A nanobody against a PX domain-containing protein from Rhabditida

The starting design is a 113-residue nanobody that meets its target, a PX domain-containing protein from Rhabditida, with all three CDR loops and part of its framework. All structures here are predictions, and every change in binding is a computer model's judgment of a predicted interface, not a measurement.

Target sequence: MFSAIDKCILQVYLIKVCIDAYTWTVERRYREFEAFDLKRFEDRKKSFLPPKKLVGNMDPEFLNERRIELEKYIRAVVELDLWLQKKRKRYSLPMLIARFLDFHEYVS

Starting nanobody: QVQLQESGGGLVQPGGSLRLSCAASGTTFDYNILGWYRQAPGKERELVASISSPDEIGYAESVEGRFTISRDNVKNTLYLQMNSLKPEDTAMYYCRDLINNSWGQGTQVTVSS

Computed backbone of the complex, before any changes:
Amino acid sequence: MFSAIDKCILQVYLIKVCIDAYTWTVERRYREFEAFDLKRFEDRKKSFLPPKKLVGNMDPEFLNERRIELEKYIRAVVELDLWLQKKRKRYSLPMLIARFLDFHEYVS
Amino acid sequence: QVQLQESGGGLVQPGGSLRLSCAASGTTFDYNILGWYRQAPGKERELVASISSPDEIGYAESVEGRFTISRDNVKNTLYLQMNSLKPEDTAMYYCRDLINNSWGQGTQVTVSS
């Protein structure tokens, strides 16, 4: 199971999700990653996300760096959540990350 | 740049104990997703323990009850306490920062009589 962020255009990130033979794309803004991060990791005091930038946030170099960091983030969370689910002898994603990736169409 | 260095490996008899340490620079562990992996010769590297928060800790079934992952945020160090060691625990052990996808060089653990 793989996820990648192919590009960032004006603070919208295209996440390419690959699960088995299925591939689809999800559009997510930075604030949607923030909402996910707060719900998934509510026990910790600091976000795993790259920091916000108040000035120059439309700078192409900044946007590309953020895209790379968000891809690292979502790949790490997917890897962790899949591994934790193996303890239950299940290969389904937890509902929270599954909904973030629009995966609910492939999980019963 | 994130740098990780494992230590604490060695040769131990079955039933013995070891504590692995992973020191980090270029990142802080208190807000990361961290894991211990191991790789035996000819086998794939596998995740054996993870920690992402004080209350979210996971273990591979093969080590649960015997291994304990922990971190010391003051020393910026990740630990793996390994008790009741078995010959099948023999492997190179690696620490990993999952967010940055950074690995240490590994420390060898050998369990034999």

Numbering runs sequentially along each chain rather than following an antibody scheme. The binder's Ile33 and Ile99 rest on a hydrophobic patch where the target's loop residues Phe41 and Phe48 meet helical Tyr73 and Leu80. Binder Leu47 and Ser50 lie against target Trp83, while binder Tyr37 and Arg96 engage target Glu79. Each mutant is made from, and compared with, the best design so far, called the reference. Mutations are always in the binder.

The first mutant combines Asp55→Leu in CDR2 with Leu98→Arg in CDR3. Asp55 sits near the like-charged target Asp43, and Leu98 grazes target Ala76. The pair is computed to be strongly unfavorable. The model cannot place this binder reliably, so there are no new contacts to explain the loss.

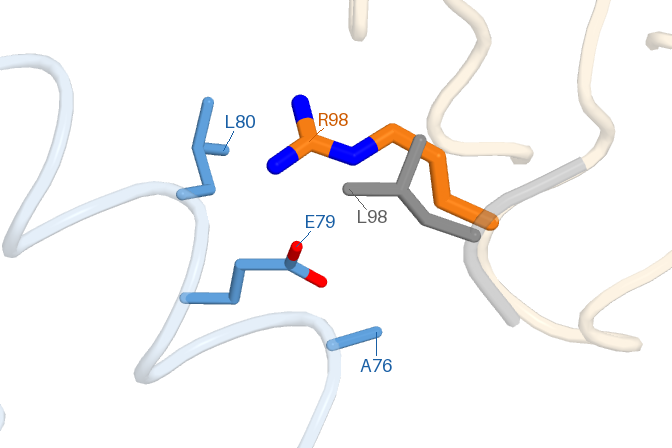
Leu98→Arg near target Ala76, Glu79 and Leu80, with the old side chain gray, the new one orange and target residues blue. Here and below, any dashes link polar atoms that lie close in one sampled model; some don't hold up in repeat predictions, and the text doesn't count them.

Next come Ile33→Phe in CDR1 and Tyr59→Trp in CDR2. Ile33 nestles against target Phe41, Phe48 and Leu80, while Tyr59 brushes Trp83 and Lys87. This mutant is also computed to be strongly unfavorable. Phe33 keeps the target phenylalanines but trades Leu80 for Ala76 and Val77, and Trp59 makes a backbone hydrogen bond to Lys87. Binder Tyr31 loses target Lys45. A ring may fit poorly at 33, though this pair alone cannot show that.

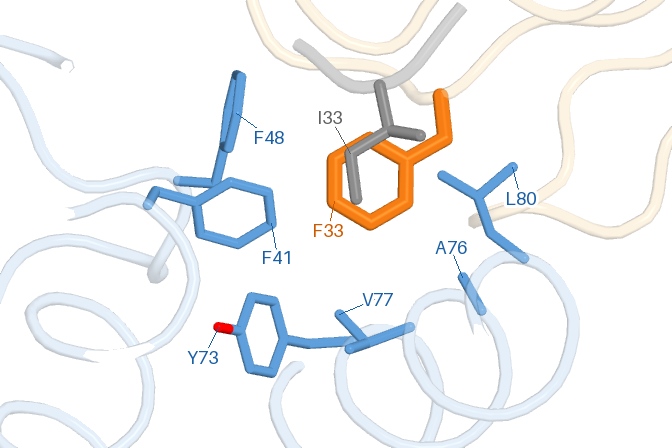
Ile33→Phe among target Phe41, Phe48, Ala76, Val77 and Leu80.

Another mutant carries Ile33→Tyr, Ser52→Arg, Arg96→Tyr and Ile99→Asp. Ile33 and, more lightly, Ser52 touch target Phe41, Phe48 and Leu80. Arg96 forms a salt bridge with Glu79, and Ile99 leans on Phe48 and Tyr73. The set is computed to be strongly unfavorable, and no dependable binding arrangement emerges. Bringing charges to a hydrophobic patch while removing a salt bridge is a plausible cause.

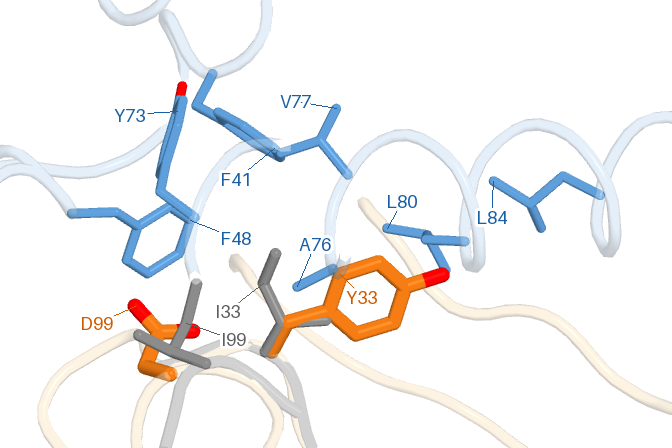
Ile33→Tyr and Ile99→Asp laid onto the reference pose, near target Phe41, Phe48, Tyr73 and Leu80.

Gly58→Asp changes a CDR2 residue that only skims target Trp83 and Leu84. It is computed to be favorable and becomes the reference. Asp58 lies against both residues and forms a salt bridge with target Lys87, although binder Tyr31 loses Lys45. A side chain probably fills space that glycine leaves empty, with a charge suited to the nearby lysine.

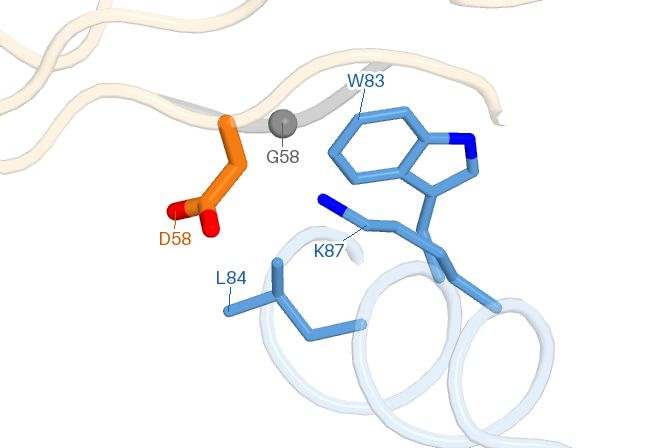
Gly58→Asp beside target Trp83, Leu84 and Lys87.

Asp55→Ser and Ile57→Lys alter two CDR2 residues with no lasting target contact in this reference. Together they are computed to be favorable, and both are carried forward. Ser55 hydrogen-bonds to target Asp43, including through the backbone, while Lys57 makes no stable contact. A neutral hydroxyl should suit an acidic neighbor better than another acid does, but an effect of Lys57 cannot be excluded. Asp58 loses its salt bridge to Lys87, so that pairing appears dispensable.

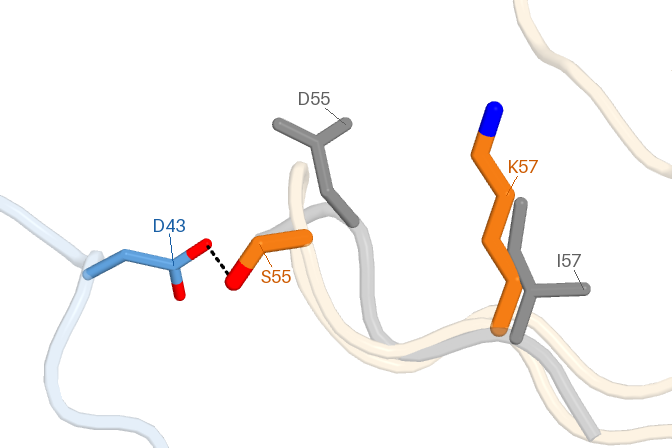
Asp55→Ser and Ile57→Lys, with target Asp43.

Tyr31→Phe, Pro54→Tyr, Ser55→Trp and Asp58→Leu arrive together. Tyr31 touches target Lys46 and Phe48 and has a backbone hydrogen bond to Arg44. Pro54 and Ser55 meet Asp43, and Asp58 rests on Trp83 and Leu84. The result is computed to be strongly unfavorable, with the binder's placement left uncertain. Two large aromatics may crowd the target's Asp43 loop, but no single mutation can be blamed.

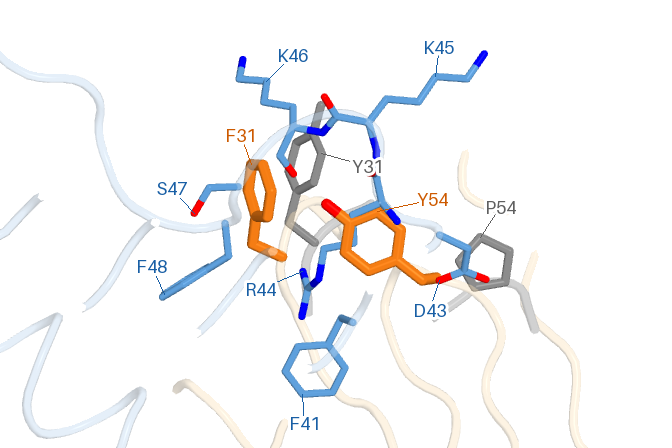
Tyr31→Phe and Pro54→Tyr laid onto the reference pose, along the target loop from Phe41 to Phe48.

The next mutant has Thr28→Ser, Phe29→Leu and Asn32→Ser in CDR1, plus Ser52→Thr in CDR2. Thr28 and Phe29 have no consistent target contact, Asn32 grazes target Arg44, and Ser52 touches Phe41. The combination is computed to be favorable, making it the new reference. Thr52 touches both Phe41 and Phe48 and gains a backbone hydrogen bond to Arg44. Ser32 brushes Phe48, while Ser28 and Leu29 stay uninvolved.

Neighbors shift too. Binder Asp30 gains a backbone hydrogen bond to target Arg44 and a salt bridge with Lys46, while Tyr31 releases Arg44 and Phe48, and Ile33 exchanges Ala76 for Phe48. Threonine's extra methyl and a resettled CDR1 may both help, so credit stays with the set.

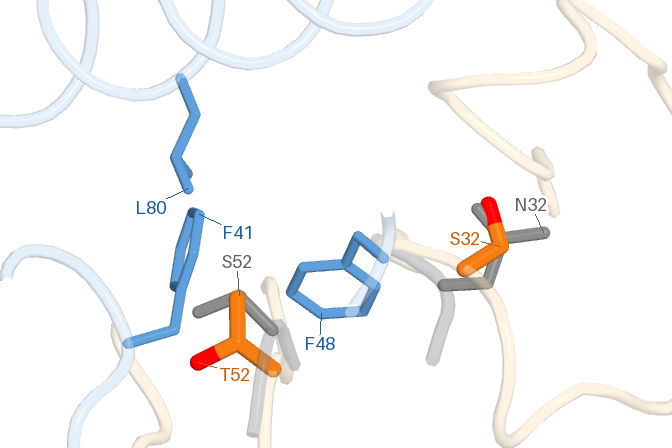
Ser52→Thr and Asn32→Ser near target Phe41, Phe48 and Leu80.

Arg96→His replaces the CDR3 residue that pairs with target Glu79. On its own, it is computed to be strongly unfavorable. His96 holds no lasting contact with the target. Histidine is shorter and mostly uncharged at neutral pH, so it probably lacks both the reach and the charge this salt bridge needs.

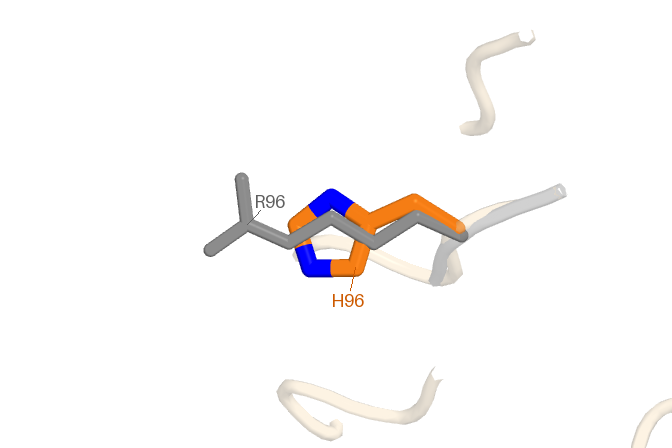
Arg96→His with the old binder laid onto the new pose, and no target residue close enough to be drawn.

Ser32→Met, Ser50→Asn, Thr52→Tyr and Tyr59→Ser are then combined. Ser32 grazes target Phe48, and Ser50 grazes Leu80 and Trp83. Thr52 meets Phe41, Phe48 and Arg44, and Tyr59 has a backbone hydrogen bond to Lys87. The mutant is computed to be unfavorable. Met32 and Ser59 keep the old contacts, and Asn50 settles on Leu80. Tyr52 reaches Leu80 but gives up Phe48 and Arg44.

Binder Ser53 and Glu56 gain hydrogen bonds to the backbone of target Glu42, at the price of bringing two acids together. Meanwhile binder Ile33 loses Leu80, and framework Tyr37 and Leu47 lose their hydrogen bonds to Glu79 and Trp83. Added bulk may be levering the binder off the helix.

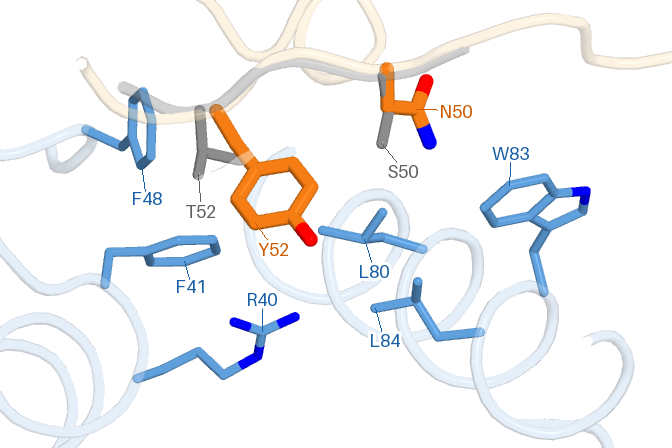
Thr52→Tyr and Ser50→Asn near target Phe41, Phe48, Leu80 and Trp83.

Ser50→Phe puts a ring where serine lightly touches target Leu80 and Trp83. It is computed to be roughly neutral, and the reference stays. Phe50 presses against Leu80, Trp83 and Leu84, and binder Ser53 and Pro54 gain contacts around target Glu42 and Asp43. However, binder Asp30 and Thr52 lose their backbone hydrogen bonds to Arg44, as does Leu47 to Trp83. The gains and losses seem to cancel.

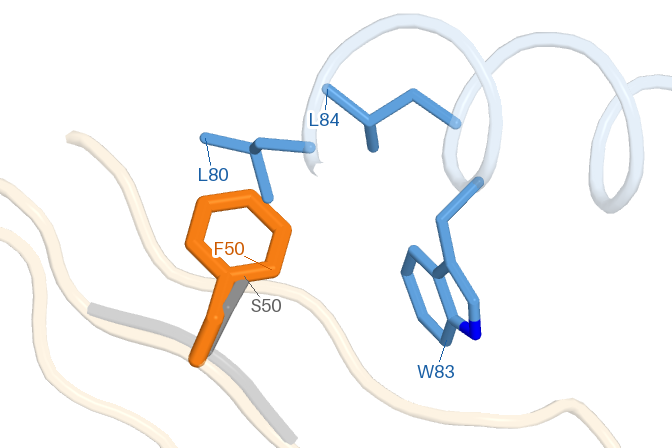
Ser50→Phe beside target Leu80, Trp83 and Leu84.

Tyr59→Trp now appears alone, at a residue bonded to target Lys87 through the backbone. The computed effect is about neutral, so Tyr59 is retained. Trp59 preserves that bond, though binder Glu64 loses its salt bridge with Lys87. This tolerance points to Ile33→Phe as the likelier problem in the earlier pair, with the caveat that the reference has since changed.

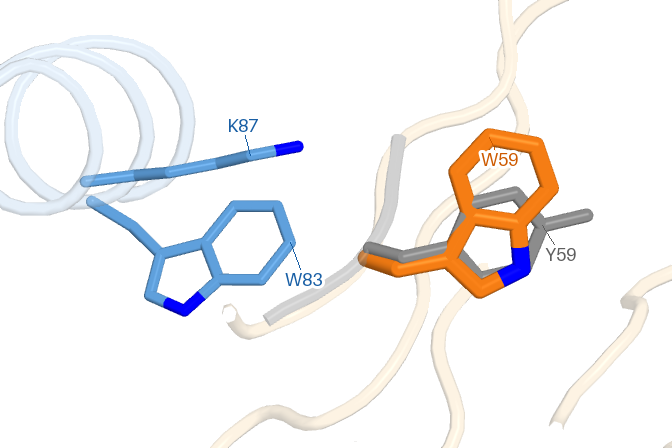
Tyr59→Trp near target Trp83 and Lys87.

Tyr59→Phe removes the hydroxyl from the same residue, whose partner remains target Lys87. Predicted binding is essentially unchanged, as is the reference. Phe59 keeps the backbone hydrogen bond, as tryptophan and serine do, suggesting that this contact depends little on the side chain.

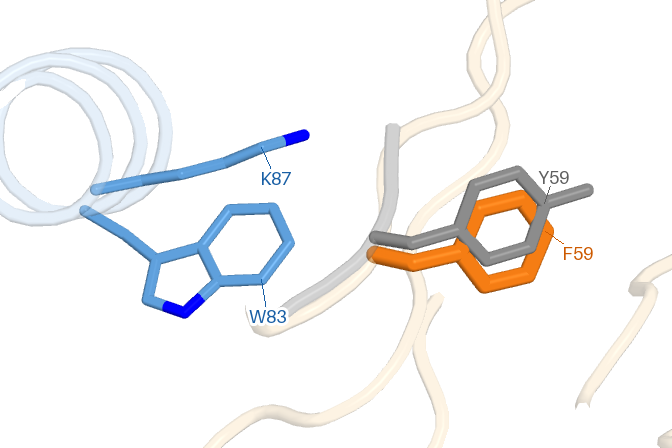
Tyr59→Phe near target Trp83 and Lys87.

Asp58→Ile is paired with Ile99→Tyr. Asp58 lies against target Trp83 and Leu84, while Ile99 fits among Phe48, Lys72, Tyr73 and Ala76. The pair is computed to be strongly unfavorable. Ile58 keeps the same neighbors. Tyr99 hydrogen-bonds to target Glu69 but retains only Tyr73 from the old pocket. Binder Leu47 loses its bond to Trp83, while Ser55 and Glu56 gain polar contacts with Asp43 and Arg40. Leaving the pocket looks costly, although losing the acid at 58 may also matter.

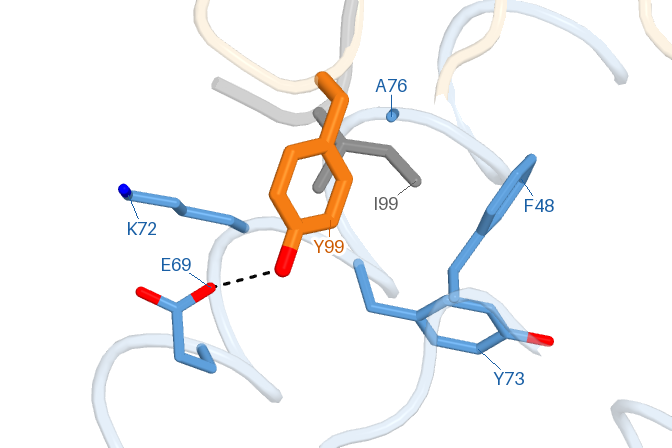
Ile99→Tyr among target Phe48, Glu69, Lys72, Tyr73 and Ala76.

Tyr31→Phe changes a CDR1 ring that rests on target Lys46. It is computed to be roughly neutral and is not carried forward. Phe31 makes the same contact, so the hydroxyl seems to contribute little.

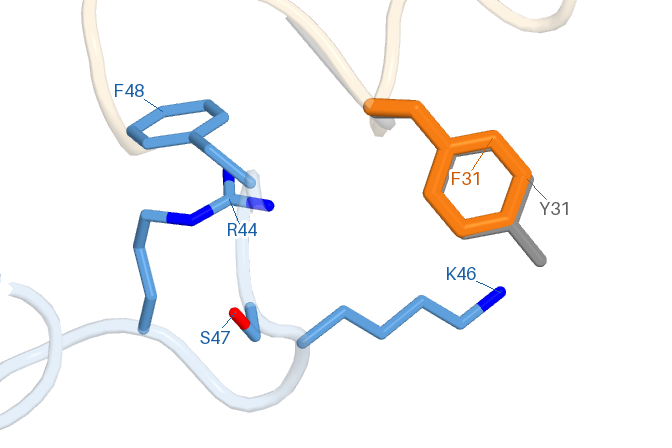
Tyr31→Phe beside target Arg44, Lys46, Ser47 and Phe48.

Ser50→Arg and Ser55→Trp enlarge two CDR2 serines, the first brushing target Leu80 and Trp83, the second hydrogen-bonded to Asp43. This mutant is computed to be strongly unfavorable. Arg50 lies on Leu80, and Trp55 touches Asp43 without the hydrogen bond. Binder Leu47 loses its bond to Trp83, while Glu56 gains a salt bridge with Arg40. Both a charge against a hydrophobic surface and a bulky ring against an acid could be responsible.

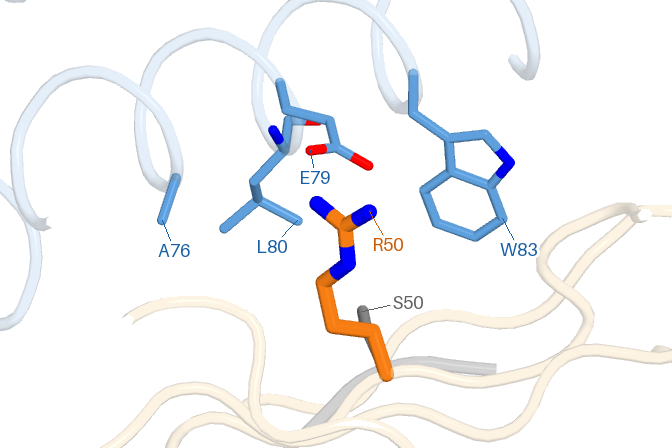
Ser50→Arg near target Ala76, Glu79, Leu80 and Trp83.

A further mutant carries Ser28→Thr, Asp30→Arg, Ser55→Asp and Asp58→Tyr. Ser28 has no stable contact, Asp30 engages target Arg44 and Lys46, Ser55 bonds to Asp43, and Asp58 touches Trp83 and Leu84. The set is computed to be unfavorable. Thr28 and Arg30 hold no target contact, and Asp55 only grazes Asp43. Tyr58 adds Leu80 and a hydrogen bond to Arg40. Binder Ser53 gains a backbone bond to Arg44, but Ile33 slides from Leu80 toward Ala76 and Val77, and Tyr37 and Leu47 lose their hydrogen bonds. Mismatched charges at 30 and 55 may outweigh the added contacts.

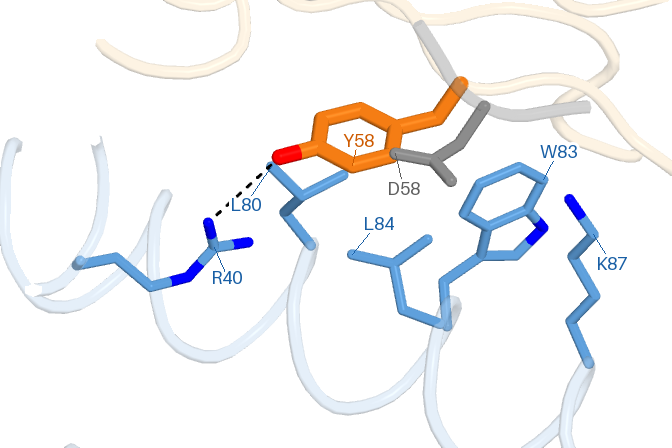
Asp58→Tyr among target Arg40, Leu80, Trp83, Leu84 and Lys87.

The best design overall carries Thr28→Ser, Phe29→Leu, Asn32→Ser, Ser52→Thr, Asp55→Ser, Ile57→Lys and Gly58→Asp. It is computed to be far more favorable than the start, with a confidently predicted interface, although binder Glu56 and Arg71 remain near the like-charged target Asp43 and Arg44.

Final nanobody: QVQLQESGGGLVQPGGSLRLSCAASGTSLDYSILGWYRQAPGKERELVASITSPSEKDYAESVEGRFTISRDNVKNTLYLQMNSLKPEDTAMYYCRDLINNSWGQGTQVTVSS

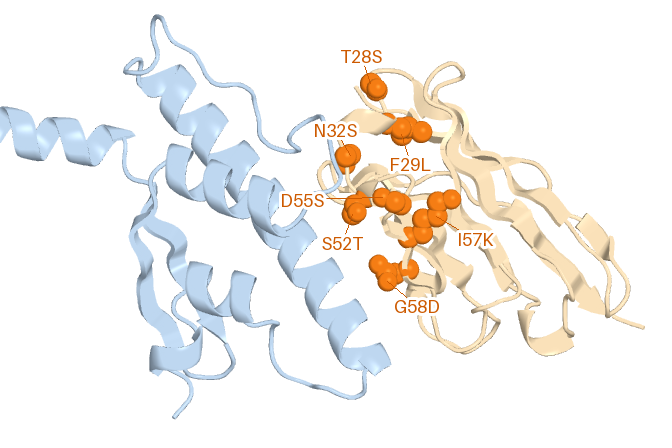
The final complex, with the target pale blue, the binder pale orange and side chains that differ from the start as orange spheres.

Against this target, the predictions favor compact side chains on the hydrophobic patch around Phe41, Phe48, Tyr73 and Leu80: binder Ile33, Ile99 and Thr52. They favor a long positive side chain at 96 for target Glu79, supported by binder Tyr37, and an aspartate at 58 against target Trp83 and Leu84, with binder Leu47 also on Trp83. These choices at 96 and 58 have the clearest evidence, because each is tested alone. Along the target's loop, the preferred design offers an acid at 30 for Lys46 and a small hydrogen-bonding residue at 55 for Asp43.

Binder positions 31 and 59 tolerate the aromatic swaps tried, and 50 accepts phenylalanine without predicted gain. The predictions argue against shortening Arg96 and, from combined mutations only, against large rings at 33, 52, 55 and 99, new charges on the hydrophobic patch, and like charges facing the target's loop.